Design review of a minibinder against a universal stress protein

The target was a universal stress protein from an Anaerolineales bacterium, possibly a single domain of it.

Target sequence: MFAHLLVPLDGSPFAEVALKAAVDLADKYQSRLLLVYVVNVPHAASAFADEAHDQLLDHIRHRVFADALAYLEAKEIGLRQQGYRVASKLIEGQDVADTILEIAREELVDTIVMCTHGRSGIGRWVFGSVAEKVLRGAEIPLLLLRPESEGDA

The starting minibinder, 68 residues long: MITKEEAKEEVADILEVLDIDPENFKLVSNRKGRYEDDELAIFEADNGDKKYYFILFPNGDVLVLVTR

The predicted pose of the binder on its target:
């Protein structure tokens, strides 16, 4: 357990919390890290058959993909320079959670590390739709992290 | 040291997502190799379809394991 960790990234501070926890585990267990960024760009142009609309969507897709790639490469390079065993995967998927689960199976990951969206004033778990679907569908260990109190460091 | 009641409250939202009746949430054991500084509580529960283990860490993190 904790030999091959999958960390879903989406550029959010929640994903960064999960990454930090995974790095801490890798320090303790010499884990391999797999960083996964799933890009979901809506496919809606076919219903309207508008060529200018399609070109705009393609432009947006390329920009979103390029931004995600730059982010992911920066993380991978930085961690590798610090001596961690890290790989990354950037993929386009219509269902982010299903894509994460599929990659975890294909890459023989043993643990998924995720952070939830935060807390409602009582210290409860606030699941986003991706985290909820991963929790429901995971057939491997899922490490769930709660962020610190909102606004506190 | 976390109590069964405290553990149920800590994971209540997780149990809800997994459709687990809180009455099925049971303490399995504390880990013997960890005493005062690394005490871990292990719980089990099922939803009639899958069986889960929950490992609650002192920092509030939860490891969810599915079996079968």

The site included the target's strand from L142 to L145, the loop leading into it, a helix bearing L135 and R136, and a loop bearing W125 and F127. The binder's fifth strand paired with the target's strand, while its first helix lay against W125, F127 and L135. Every structure here was a model, and each verdict on whether binding rose, fell or held came from computation, not measurement.

Each mutant was made from the best design so far, called the reference, and compared with it. Edits always name binder residues.

L63R replaced a fifth-strand leucine that rested on the target's F2, P141 and L143. The predicted result was a large loss of binding relative to the reference. No reliable bound arrangement emerged, probably because a charged side chain was poorly suited to this nonpolar patch.

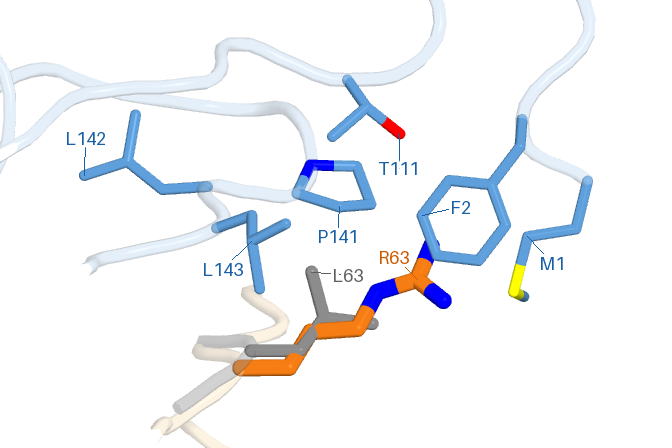
L63R, with the old side chain in gray, the new one in orange, and target residues including F2, P141 and L143 in blue. Only one of the repeated predictions is pictured each time, with dashes for its possible hydrogen bonds; the text goes by what most predictions agree on, which may be fewer bonds.

V62W changed the neighbouring valine, which touched the target's W125 and shared backbone hydrogen bonding with L144. Computed binding was much weaker. The binder had no dependable placement, suggesting that the indole was too large to fit beside the paired strands.

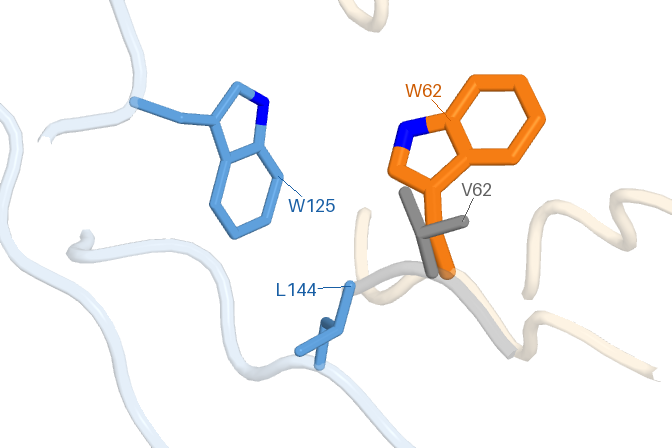
V62W beside the target's W125 and L144.

D19E lengthened a loop aspartate that formed a salt bridge with the target's R136. With this edit, the modelled interaction persisted essentially unaltered. Glutamate made the same bridge, so either acid appeared to serve, and the reference stayed.

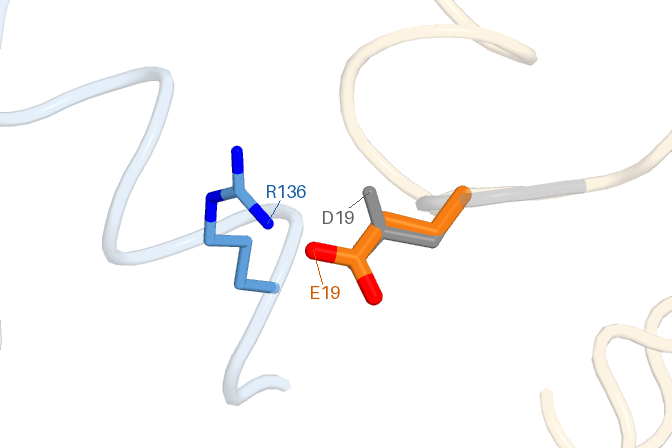
D19E beside the target's R136.

L18S altered a first-helix leucine that lay against the target's L135. This mutant was predicted to be a far weaker binder than the reference. Serine only grazed L135, and the binder's V64 lost its hold on that residue too, although L65 picked up the target's M1. The leucine probably supported a hydrophobic cluster that a small polar group could not sustain.

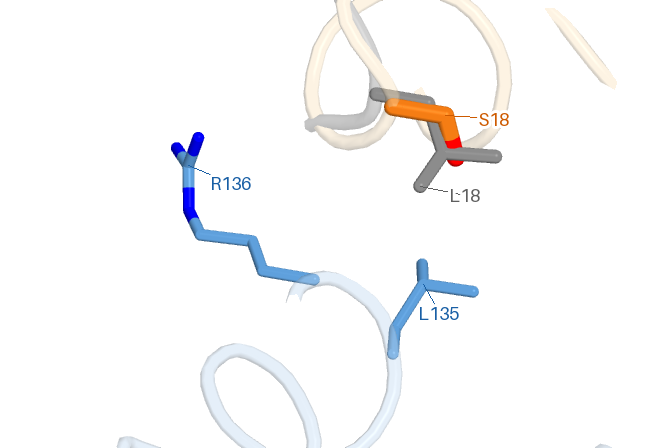
L18S near the target's L135 and R136.

L63F put a ring in place of the leucine on the target's F2, P141 and L143. Relative to the reference, it made the predicted interaction weaker. Phenylalanine kept those partners and added L142, while the binder's V66 gained the target's I140 and V17 lost its packing against R136. The rigid ring may have shifted the binder's seating.

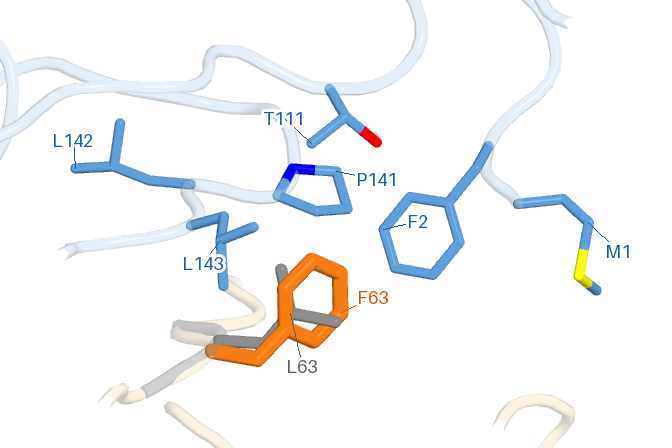
L63F among target residues including F2, P141, L142 and L143.

V62F exchanged the valine beside the target's W125 and L144 for phenylalanine. After this edit, the binder was expected to show a large loss in affinity. As with tryptophan, no credible complex was found, which reinforced the inference that this position had little room.

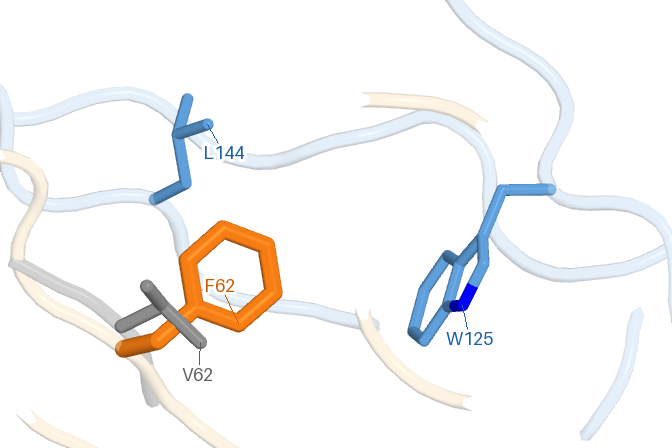
V62F beside the target's W125 and L144.

L63H placed histidine where leucine met the target's F2, P141 and L143. Predicted binding fell far below that of the reference. The model settled on no convincing pose. Since phenylalanine had cost less, polarity probably added to any difficulty in fitting a ring.

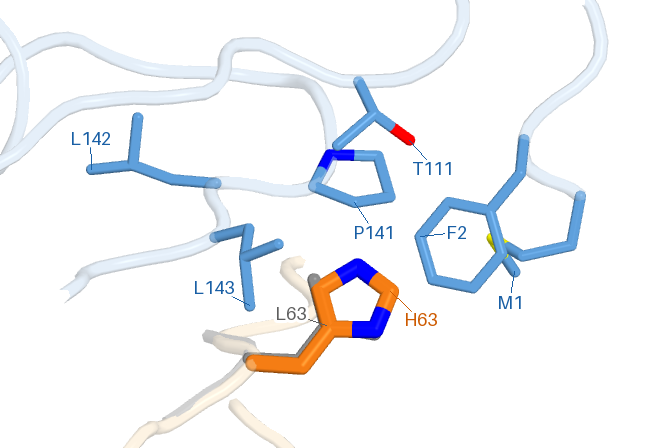
L63H with target residues including F2, P141 and L143.

E36D shortened a loop glutamate that had no consistent contact with the target. Computed binding was about the same. Aspartate also stayed clear of the target, and the edit was not retained.

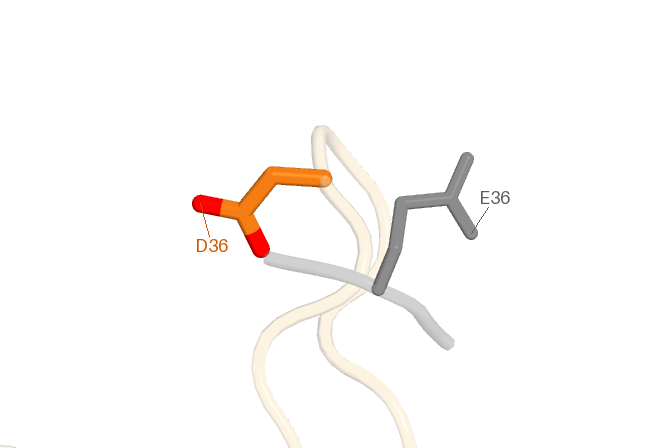
E36D, with the old binder superimposed on the new pose and no target residue near enough to draw.

V66P changed a valine late in the fifth strand that touched the target's E139. Once it was introduced, the modelled interaction strengthened, and this mutant became the reference. Proline touched both E139 and I140, although the binder's G60 lost its backbone hydrogen bond to the target's R146. The ring may have fitted the target's loop more closely or stiffened the strand's end.

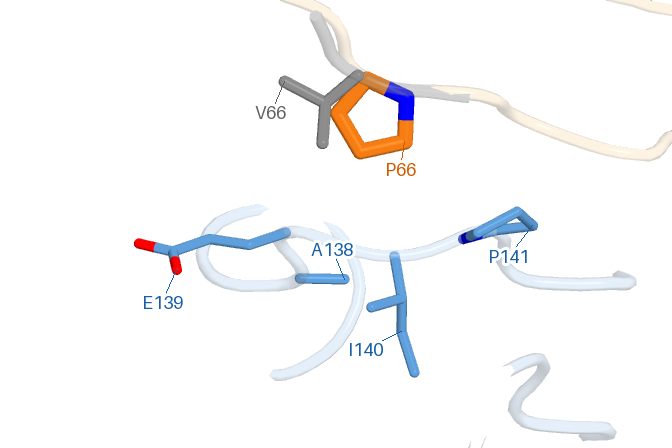
V66P against the target's loop from A138 to P141.

E10R reversed the charge of a first-helix glutamate that made a salt bridge with the target's R146 and a backbone hydrogen bond to W125. The predicted binding was comparable to that of the reference, which stayed. Arginine kept the hydrogen bond and gave up the bridge, so the charge pair seemed to contribute little.

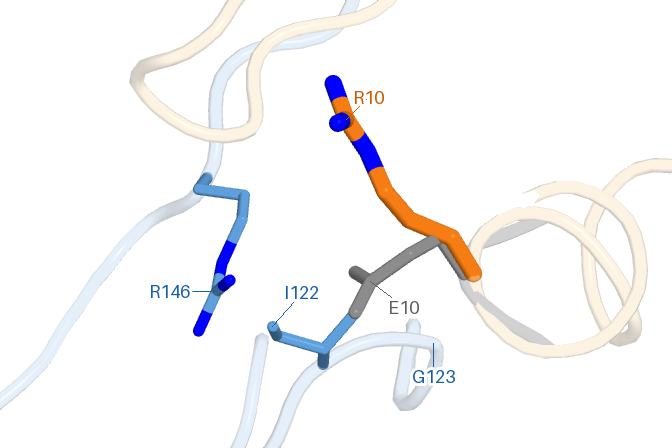
E10R near the target's I122, G123 and R146.

D61N and L65T came together in the fifth strand, where the aspartate touched the target's L145 and the leucine touched P141. The pair made the predicted interaction stronger, and both were carried forward. Each new residue kept its partner, and the binder's G60 regained its hydrogen bond to the target's R146. Removing a charge beside L145 could have helped, as could threonine's preference for strands, but neither edit was tested alone.

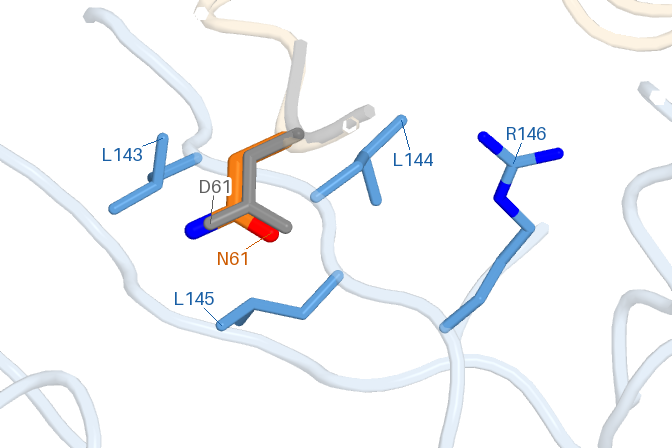
D61N beside the target's strand and loop from L143 to R146.

Y35F removed the hydroxyl from a first-strand tyrosine with no lasting target contact. The mutant was expected to match the reference in affinity. Phenylalanine reached the target's M1, apparently to little effect, and was not kept.

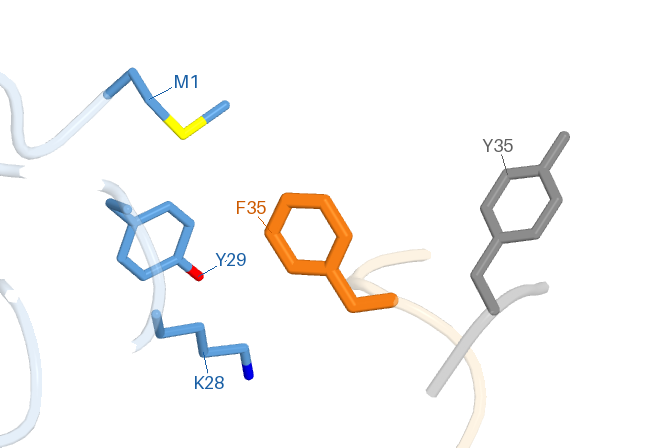
Y35F near the target's M1, K28 and Y29.

D13Q replaced a first-helix aspartate that, in the starting complex, leaned on the target's R124 and W125 and hydrogen bonded to the W125 backbone. The computed result was parity, leaving the reference in place. Glutamine kept both interactions with W125 but did not pack against R124, suggesting that a neutral polar group was enough.

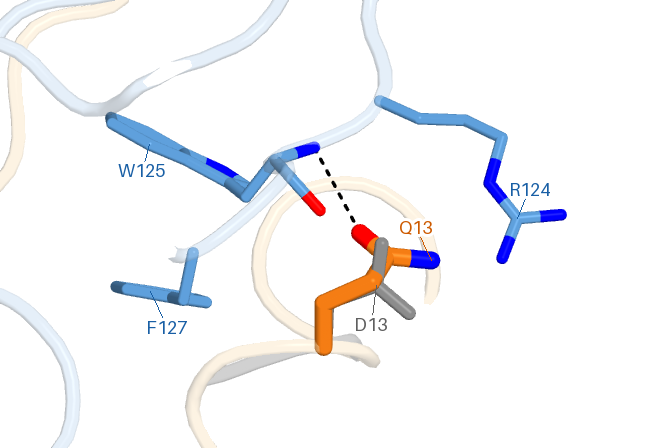
D13Q beside the target's R124, W125 and F127.

Y52R and L63M were combined. The fourth-strand tyrosine had only brushed the target's R136, while the leucine sat on F2, P141 and L143. Computed binding was weaker. Arginine hydrogen bonded to the R136 backbone, and methionine kept the leucine's partners while adding M1. Charge repulsion from R136 or methionine's flexibility might have outweighed these additions, but the loss could not be assigned to either edit.

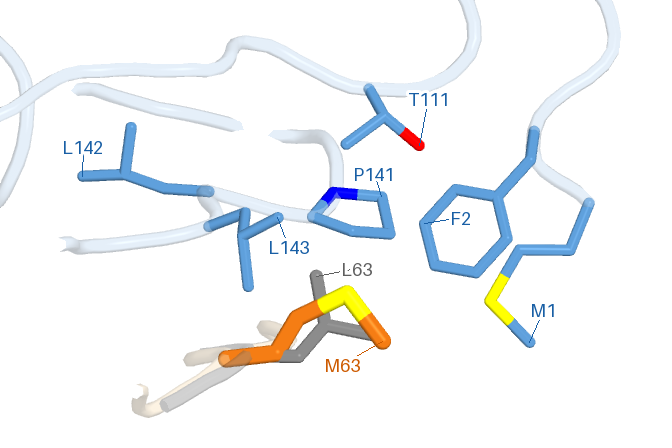
L63M among target residues including M1, F2, P141 and L143.

D38K reversed the charge of a second-strand aspartate that made no steady contact with the target. The modelled interaction strengthened, and the mutant became the reference. Lysine made no steady contact either, and the bond from the binder's G60 to the target's R146 disappeared again, so the contacts did not explain the gain.

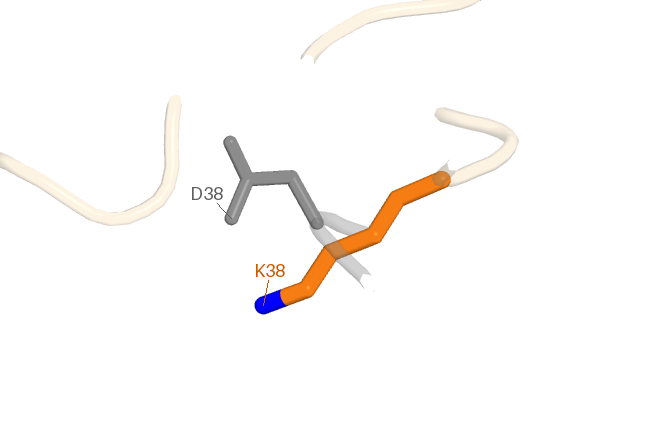
D38K, with no target residue close enough to be drawn.

F57Y added a hydroxyl to a fourth-strand phenylalanine resting on the target's L143. This binder was predicted to be on a par with the reference, which was retained. Tyrosine made the same contact, presumably through the ring the two residues share.

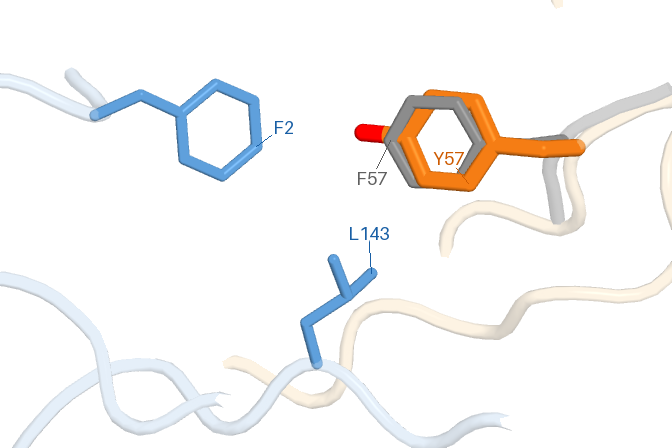
F57Y near the target's F2 and L143.

Y35F was next paired with P58A. In this reference the tyrosine lay against the target's Y29, and the loop proline had no regular target contact. Together the edits made the predicted interaction weaker. Phenylalanine still met Y29 and alanine stayed off the target, but the binder's F57 lost L143. A loop loosened by removing proline was a plausible cause, given that Y35F alone had been neutral, though that comparison used an earlier reference.

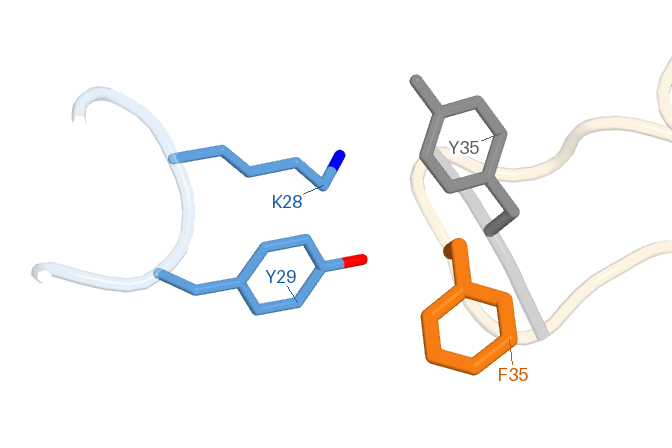
Y35F near the target's K28 and Y29.

E9G removed a first-helix side chain that scarcely reached the target's G123. Expected affinity was level with the reference, and the edit was not adopted. Glycine remained just as marginal to the interface, suggesting that the glutamate had done little there.

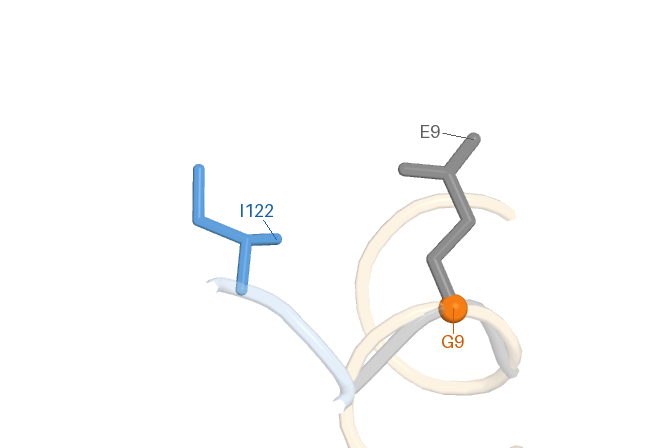
E9G near the target's I122.

The best design overall carried D38K, D61N, L65T and V66P. Its interface was modelled with confidence, and its predicted binding was far better than that of the starting design.

Final sequence: MITKEEAKEEVADILEVLDIDPENFKLVSNRKGRYEDKELAIFEADNGDKKYYFILFPNGNVLVTPTR

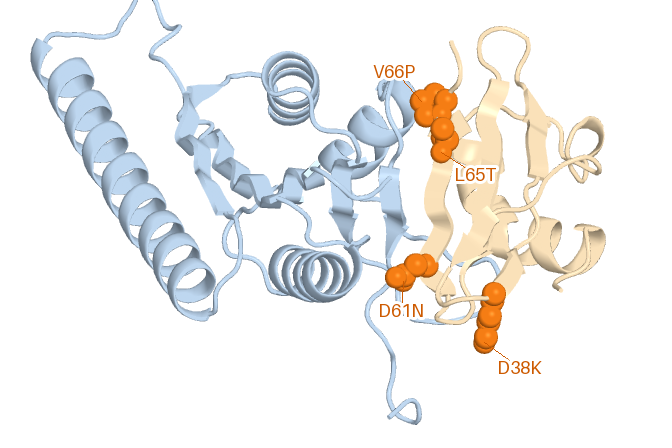
The final complex, with the target in pale blue, the binder in pale orange, and side chains that differ from the start as orange spheres.

For this target, the predictions favored a binder strand paired through V62 and V64 with the target's L144 and L142, alongside a helix presenting I14, V17 and L18 to the hydrophobic surface around W125, F127 and L135. Of these, I14, V17 and V64 were never varied. Binder position 62 did best with compact valine, 63 with leucine against the target's F2, P141 and L143, and 18 with leucine against L135. Proline was preferred at 66, as were asparagine at 61 and threonine at 65 as a pair, and lysine at 38 for reasons that remained unclear.

The predictions allowed more freedom around the edges, accepting either acid at binder position 19, either charge at 10, glutamine at 13, and phenylalanine or tyrosine at 57. They argued against aromatic bulk at 62, arginine or rings at 63, and a small polar residue at 18, and showed that additional contacts alone were no guarantee of tighter modelled binding.